The starting design was an 84-residue helical minibinder that lay against its target, a tail protein identified in metagenomes, mainly through its fourth helix. Every structure and every conclusion about binding given here came from computational prediction, not from measurement.

Target sequence (possibly a single domain of the protein): MSPYSRETTKSIAAENTFSDKMKLHGKFVFRLRGTWSATVVLQRSEDEGTTWDDVDSYAANTVLVGEEIERGIYYRFGVKTGGYTSGTVAGRLSQ

Starting binder sequence: MSESDLSPRTLRAFRQIQRARRRKARTGDSDEHARAVLAILDGLSADELEELLAFIKTTPEGRQYRFQVETIARRKREKRAAEA

The two are predicted to dock like this:
């Protein structure tokens, strides 16, 4: 692994729980693993994490490649209040 | 959903995005690409952006823009509501 690889991870087993924010530009990978029942949201911020927009949601393990074309944009993932049922979500954002 | 389901303006915008992708592949200029795509999306209404969003979610190359499209559509809906 290159010393310049960037990632944020979070193990989520409760509602209202989010990963650390990660500044992303270009292609990135989002991966969910584990045995869980919840709604996981991917969120995007244009104001350095002050406010967050839900840009997608997931009810099962996934892997995807996204792309951010603007500079200065942050992403995070999490489970909102009311979105957790059971288990532990192992989530990862990386470049 | 297929390209034939898109309104004429939304289809033109998708074609313009495809051209912008080809230009970026030639030039390698990521900042020009961002400016070009954002300008194309800015020319669409909130309703046209929702239409585009539904379509690009079904295509591998289009899915890469879905977060930008989602964000811009929301901002235009909010702006319209605030001005009503």
């Amino acid at each position: 692994m290159s010393p310049y690889s960037r990632e944020t991870t979070k193990s989520i087993a409760a509602e209202n729980t989010f990963s650390d924010k990660m500044k992303l530009h270009g292609k990135f990978v989002f991966r969910l693993r584990g045995t869980w029942s919840a709604t996981v949201v991917l969120q995007r911020s244009e104001d350095e994490g002050t406010t967050w927009d839900d840009v997608d949601s997931y009810a099962a393990n996934t892997v995807l490649v996204g792309e951010e074309i603007e500079r200065g944009i942050y992403y995070r993932f999490g489970v909102k209040t009311g979105g957790y049922t059971s288990g532990t979500v192992a989530g990862r954002l990386s470049q | 959903m297929s390209e034939s389901d898109l309104s004429p303006r939304t289809l033109r915008a998708f074609r313009q995005i495809q051209r912008a992708r080809r230009r970026k592949a030639r030039t390698g200029d990521s900042d020009e690409h961002a400016r070009a795509v954002l300008a194309i999306l800015d020319g669409l209404s909130a309703d046209e952006l929702e239409e585009l969003l539904a379509f690009i979610k079904t295509t591998p190359e289009g899915r890469q823009y879905r977060f930008q499209v989602e964000t811009i559509a929301r901002r235009k809906r909010e702006k319209r509501a605030a001005e009503a």

On helix 4 of the binder, Phe67 sat in a hydrophobic patch formed by target strand residues Phe28, Leu42, Val55 and Tyr75. Around it, binder residues Arg66, Arg74 and Arg75 formed salt bridges with target Asp56, Asp53 and Glu46, respectively. Binder Thr71 was hydrogen-bonded to target Arg44, and binder Glu70 rested on target Val55. Binder Gln64 and Gln68 met the stretch from target Glu67 to Ile69.

Helix 2 covered the adjoining target loop, with Ala34, Val37 and Leu38 against target Ile69 and Asp31 paired with target Arg71. From helix 1, Lys24 reached target Glu67. In each round, a script made substitutions in the binder of the incumbent, the best design up to that point, and the variant was compared with it.

Round 1 introduced Phe67Tyr+Thr71Gly, in whose presence predicted binding appeared greatly diminished. No reliable pose was obtained. Tyrosine added a hydroxyl to the ring that had occupied the hydrophobic patch, while glycine removed the side chain that met target Arg44 and is a poor helix former. Either could have contributed, and the starting design remained the incumbent.

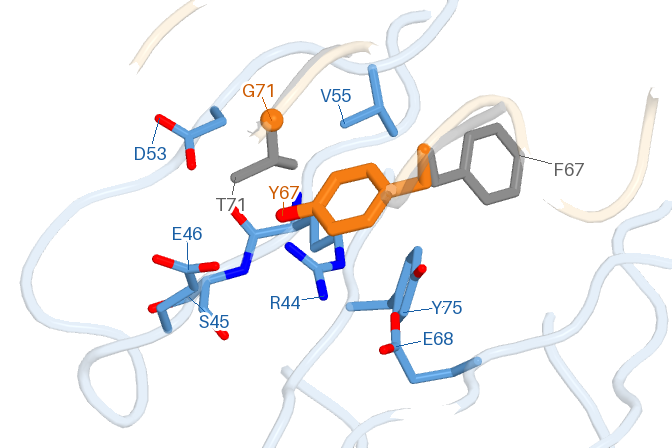
Phe67Tyr+Thr71Gly near target Arg44, Val55 and Tyr75, with the designs superposed, old side chains in gray, new ones in orange and target residues in blue. In every panel, a dashed line is a polar contact in that particular model; the discussion ignores those that don't recur across predictions.

Were Gln64Lys+Phe67Val adopted, as in round 2, the target would be expected to be held far more weakly. The variant could not be placed with confidence. Valine was probably too small to span the patch that Phe67 had covered, although the simultaneous replacement of Gln64, which had lain against target Glu67, prevented a firm assignment.

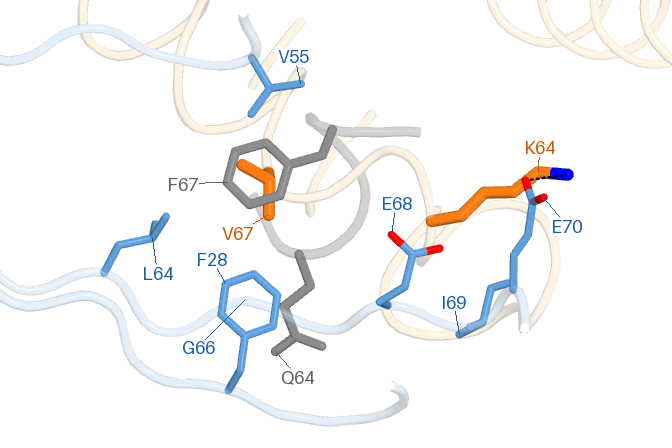
Gln64Lys+Phe67Val with target Phe28, Val55, Gly66 and Ile69.

For the Phe67Asp variant of round 3, computed affinity declined sharply, and no dependable binding mode emerged. This single substitution isolated position 67. A short carboxylate could not reproduce the ring's packing against target Phe28, Leu42, Val55 and Tyr75, and would presumably be costly to bury there.

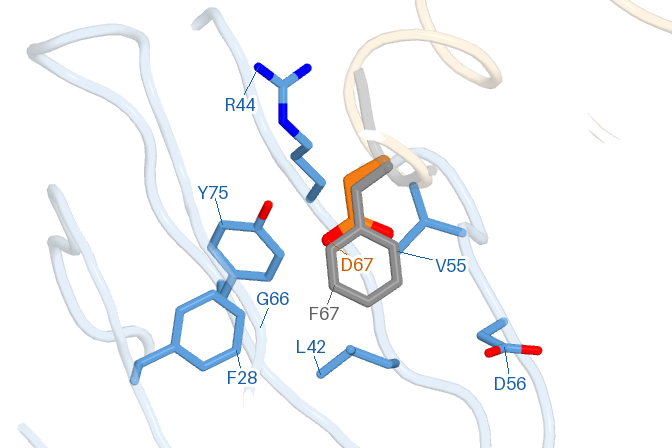
Phe67Asp beside target Phe28, Leu42, Val55 and Tyr75, with the designs superposed.

In round 4, the Glu78Arg variant's affinity was estimated to be much higher than the incumbent's. Glu78, farther along helix 4, had made no persistent contact with the target, whereas arginine formed a salt bridge with target Asp53. The charge reversal probably turned an unfavorable approach to an acidic surface into an attractive one. This variant became the incumbent.

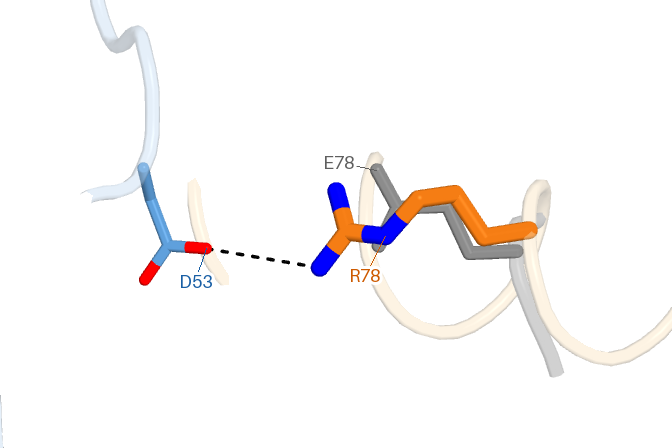
Glu78Arg and target Asp53, with the designs superposed.

In the presence of Gln64Glu+Thr71Arg, tested in round 5, modelled binding appeared much weaker, with no credible pose. Glutamate placed a negative charge where Gln64 had touched target Glu67, and arginine placed a long cation where Thr71 had bonded to target Arg44. Both plausibly caused like-charge repulsion, but their effects could not be separated.

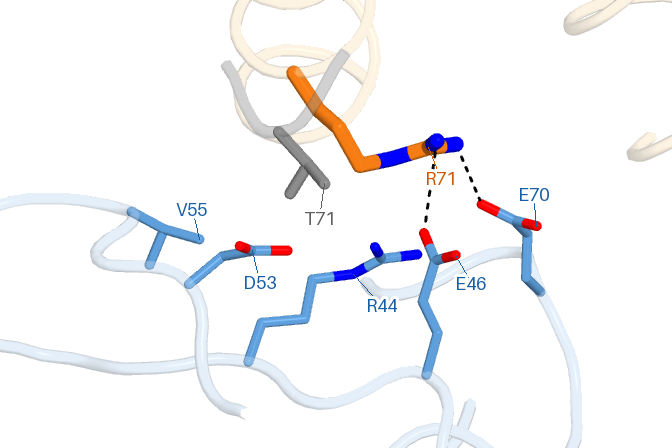
Thr71Arg among target Arg44, Glu46, Asp53 and Val55.

With Thr71Ala, in round 6, the target was predicted to be held about equally tightly. Alanine gave up the hydrogen bond to target Arg44 but still packed against that residue, and binder Gln68 gained a hydrogen bond to the backbone of target Glu67. The threonine hydroxyl therefore seemed dispensable. The incumbent was retained.

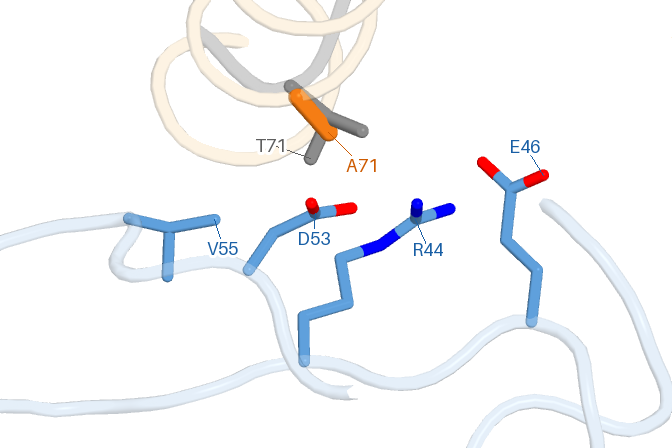
Thr71Ala with target Arg44, Glu46, Asp53 and Val55.

For the Gln64Val variant of round 7, predicted affinity fell steeply, and the binder's position became uncertain. Gln64 had lain along target Glu67. Valine is shorter, nonpolar and branched close to the backbone, so it may have suited neither that polar contact nor the helix.

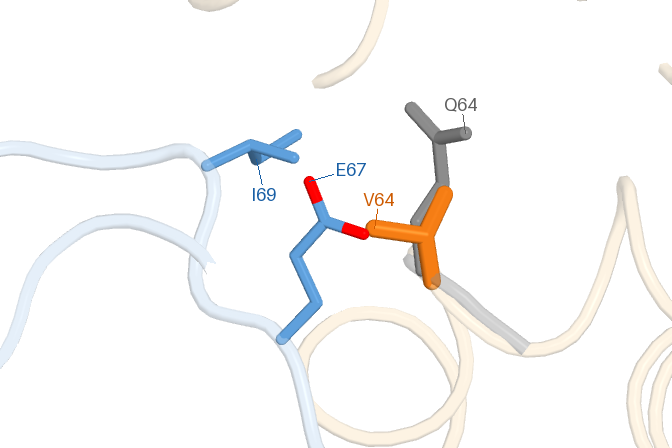
Gln64Val near target Glu67 and Ile69, with the designs superposed.

Round 8 examined Arg66Asn+Gln68Ile, whose affinity was estimated to be far below the incumbent's. No convincing complex was modelled. In the incumbent, Arg66 paired with target Asp56, while Gln68 hydrogen-bonded to target Arg44 and Glu70 and lay against the loop at Ile69. Asparagine lacked the charge and reach of arginine, and isoleucine had no polar group, so either loss might have mattered.

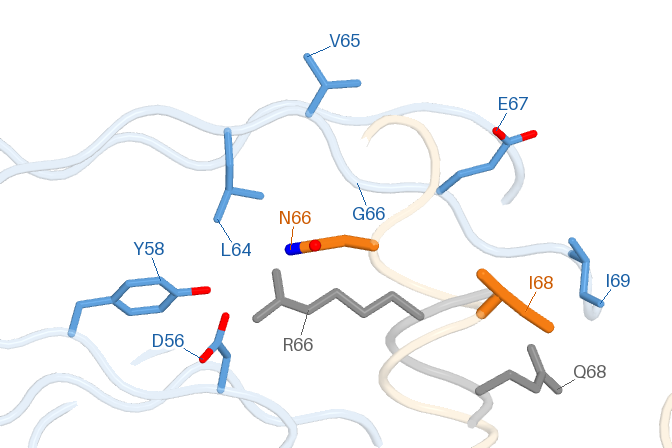
Arg66Asn+Gln68Ile with target Asp56, Val65, Glu67 and Ile69, with the designs superposed.

In the presence of Ile72Ala, in round 9, computed binding appeared severely reduced, and no trustworthy pose remained. Interface contacts did not explain this, because Ile72 had no regular partner on the target. It may instead have supported helix 4 through packing within the binder.

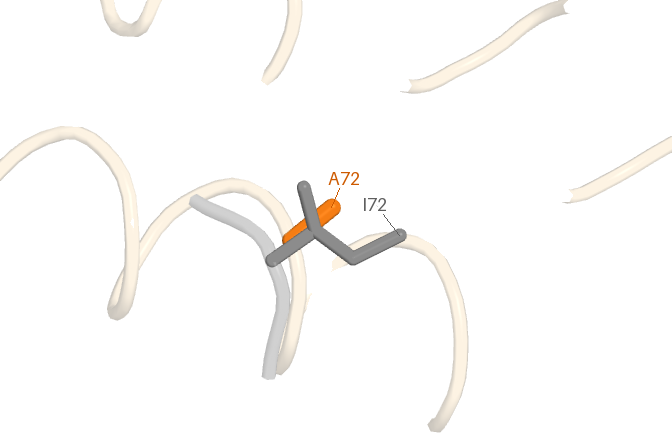
Ile72Ala with the designs superposed and no target residue near enough to be drawn.

Had Leu38Gln been adopted in round 10, the target would have been held far more weakly, according to the prediction. The variant had no well-defined placement. Leu38, on helix 2, had rested against target Glu70. A polar amide probably replaced this nonpolar packing poorly, and may also have disturbed the binder's own core.

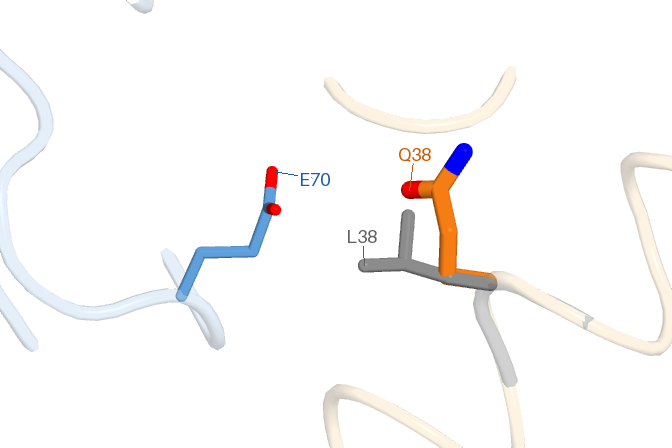
Leu38Gln beside target Glu70, with the designs superposed.

For Ala34Leu+Arg74Leu, in round 11, modelled affinity declined greatly, again without a reliable pose. Ala34 had fitted against target Ile69, where leucine might have been too bulky. Arg74 had lain on target Asp54 and hydrogen-bonded to its backbone, a bond that a leucine side chain cannot make. Neither substitution was tested alone.

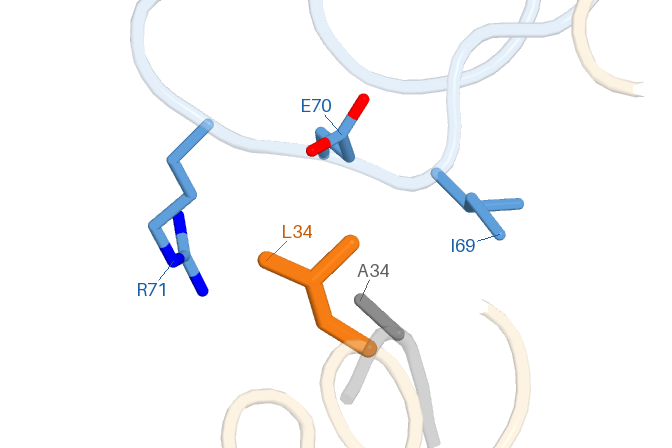
Ala34Leu near target Ile69, Glu70 and Arg71, with the designs superposed.

In round 12, the Arg19Gln+Asp42Arg variant's affinity was estimated to be higher than the incumbent's. Position 19, on helix 1, made no lasting target contact before or after. On helix 2, Asp42 had likewise made none, and its replacement only grazed target Glu70. Binder Arg75 gained a salt bridge to target Asp53. Exchanging an acid for a base near an acidic loop may have helped, but neither substitution could be credited alone. Both were carried forward in the new incumbent.

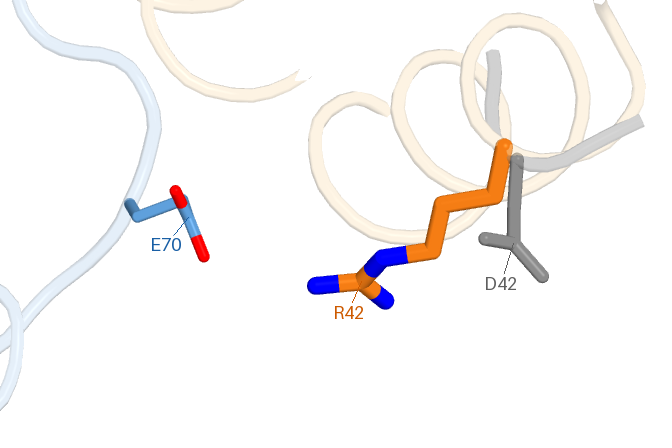
Asp42Arg and target Glu70.

In the presence of Phe67Pro+Arg75Lys, in round 13, predicted binding appeared greatly diminished. Proline touched only target Val55, leaving the rest of the hydrophobic patch, and was also liable to distort helix 4. Lysine kept the salt bridge to target Glu46 but not that to Asp53. Binder Gln64 lost a hydrogen bond to target Glu67, which binder Lys24 now engaged. The missing ring was a likely cause, in line with round 3, although lysine may have added to the loss.

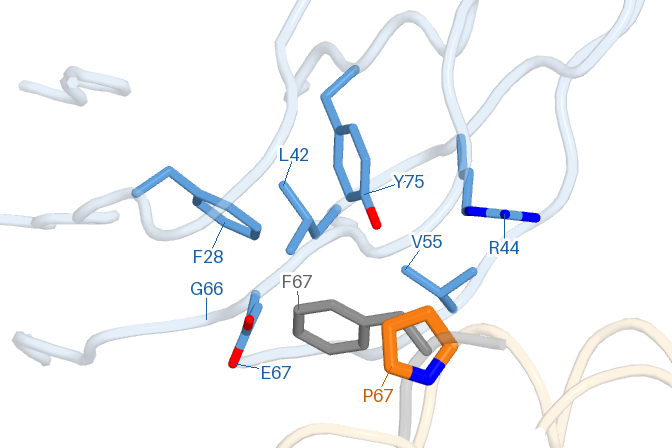
Phe67Pro with target Phe28, Leu42, Val55 and Tyr75.

With Glu70Lys+Thr71Ala, in round 14, the target was expected to be held more tightly. Lys70 rested on target Val55 as the glutamate had, and Ala71 packed against target Arg44 and Asp53 without the former hydrogen bond. Binder Arg66 exchanged its salt bridge with target Asp56 for a hydrogen bond to the backbone of target Val65. Binder Phe67 gained contact with target Asp56, while binder Gln64 lost its hydrogen bond to target Glu67.

Thr71Ala alone had been neutral in an earlier background, which hinted that a positive charge at position 70 suited the aspartate-rich target strand. Lysine was not tested alone, however, so the gain belonged to the pair. This variant became the incumbent.

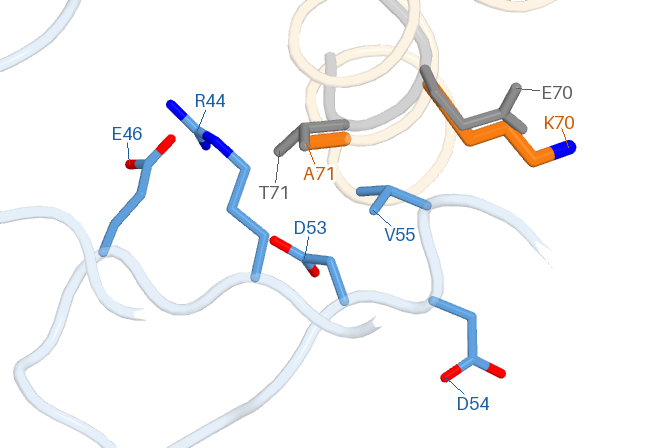
Glu70Lys+Thr71Ala with target Arg44, Asp53, Asp54 and Val55.

For the Arg66Leu variant of round 15, computed affinity dropped sharply. The hydrogen bond to the backbone of target Val65 disappeared, and leucine found no stable contact of its own. Binder Lys70 gained a salt bridge to target Asp56 and a bond to the Val55 backbone, but these evidently did not compensate, and binder Phe67 lost contact with target Asp56. Together with round 8, this suggested that position 66 needed a long hydrogen-bond donor.

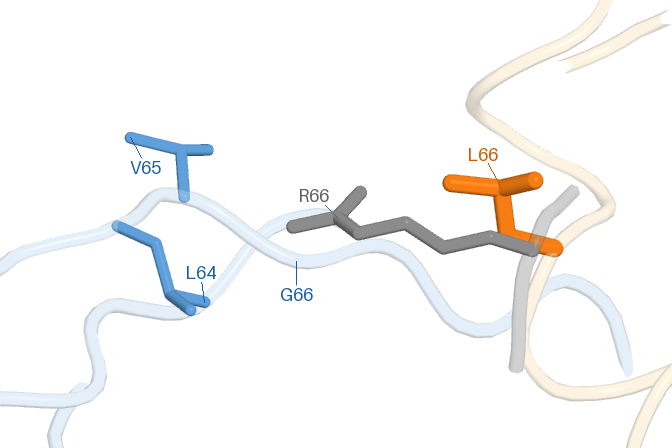
Arg66Leu beside target Leu64, Val65 and Gly66.

In round 16, the Gln64Met variant's affinity was estimated to be lower than the incumbent's. Methionine still lay against target Glu67, while binder Gln68 shifted its hydrogen bond from target Glu68 to target Glu70. The contacts gave no clear reason for the decline. Compared with valine in round 7, the more moderate loss suggested that an unbranched chain of glutamine's approximate length was useful, with the amide adding something further.

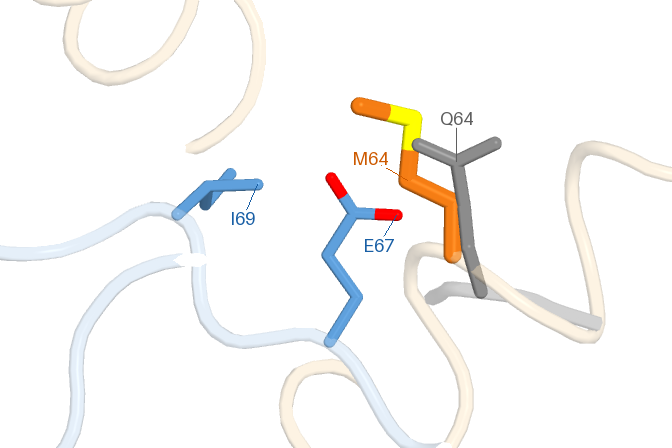
Gln64Met with target Glu67 and Ile69.

In the presence of Gln68Tyr+Lys70Glu, in round 17, modelled binding appeared much weaker. Tyrosine lay against target Ile69 and Glu70 but lacked the hydrogen bonds that Gln68 had made to target Arg44 and Glu68. The restored binder Glu70 still touched target Val55. Binder Arg66 returned from target Val65 to Asp56, and binder Arg74 lost its salt bridge to target Asp54. Both the missing amide and the reintroduced negative charge were plausible causes.

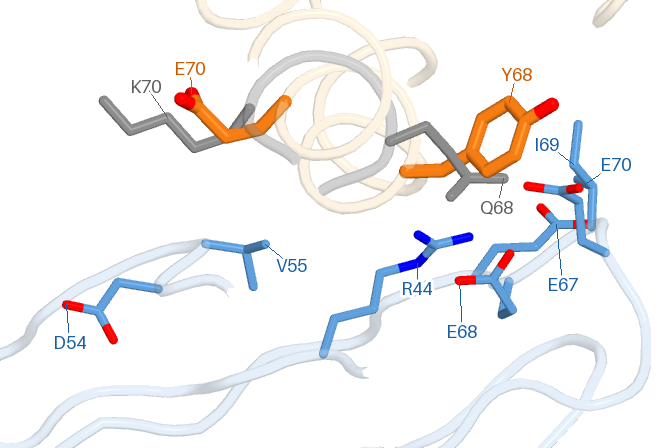
Gln68Tyr+Lys70Glu with target Arg44, Asp54, Val55, Glu68 and Ile69.

Were Lys24Tyr+Arg75Phe adopted, as in round 18, the target would be predicted to be held more weakly. Position 24 made no consistent contact in either the incumbent or the variant. Phenylalanine at 75 gave up the salt bridges to target Glu46 and Asp53 and engaged nothing in return, and binder Arg74 lost its pairing with target Asp54. The contacts pointed toward position 75, although the pair did not isolate it.

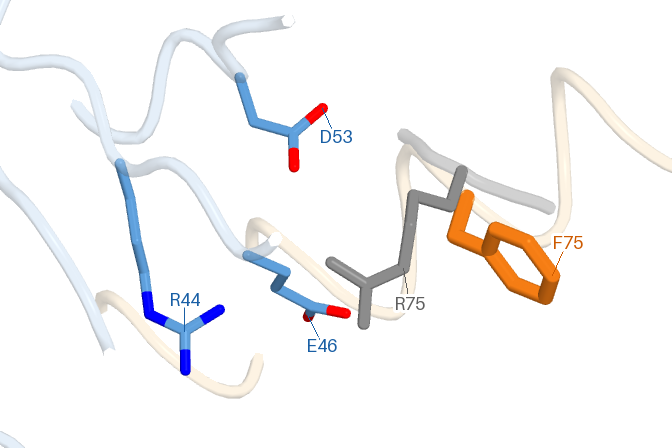
Arg75Phe near target Arg44, Glu46 and Asp53.

For the Phe67Tyr variant of round 19, predicted affinity declined. The ring still covered target Phe28, Leu42, Val55 and Tyr75 but no longer touched Asp56, and binder Arg74 moved from target Asp54 to Asp53. The added hydroxyl was presumably awkward to accommodate in this nonpolar site. The loss was milder than with aspartate, consistent with the ring doing most of the work.

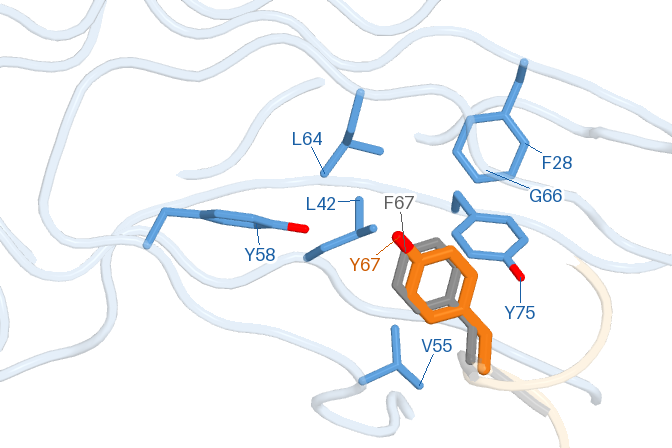
Phe67Tyr with target Phe28, Leu42, Val55, Tyr58 and Tyr75.

The best design overall was thus the incumbent established in round 14, carrying Arg19Gln+Asp42Arg+Glu70Lys+Thr71Ala+Glu78Arg. It was predicted to bind far better than the starting design, and its interface was modelled with confidence.

Final binder sequence: MSESDLSPRTLRAFRQIQQARRRKARTGDSDEHARAVLAILRGLSADELEELLAFIKTTPEGRQYRFQVKAIARRKRRKRAAEA

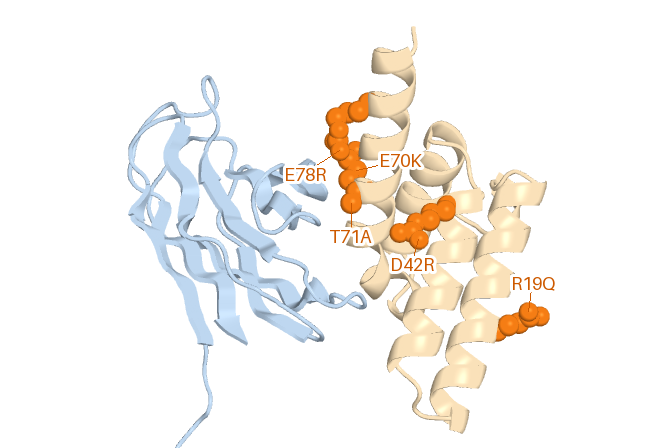
The whole final complex, with the target in pale blue, the binder in pale orange and side chains that differ from the start as orange spheres.

The predictions favored a binder anchored by phenylalanine at position 67, in the patch formed by target Phe28, Leu42, Val55 and Tyr75. Around that anchor they favored positive charge facing the target's acidic surface. Arg78 on target Asp53 had the most direct support, accompanied by Arg74 on target Asp54, Arg75 on target Glu46 and Asp53, and Lys70 over target Val55. Binder Arg74 also lay near target Lys80, so that surface was not uniformly acidic.

The favored design kept Arg66 as a long donor to the target backbone, Gln64 against target Glu67, and Gln68 for hydrogen bonds to target Arg44 and Glu68. A small residue, alanine or threonine, suited position 71 beside target Arg44. On helix 2, nonpolar Ala34, Val37 and Leu38 covered the target loop at Ile69 and Glu70, with Asp31 paired to target Arg71.

The predictions argued against replacing Phe67, even with tyrosine, and against nonpolar residues at 64 or 66, glutamine at 38, and shortening Ile72 despite its lack of target contact. Less certainly, because they were tested only in pairs, they disfavored glycine or arginine at 71, a bulkier residue at 34, and replacing Gln68, Arg74 or Arg75.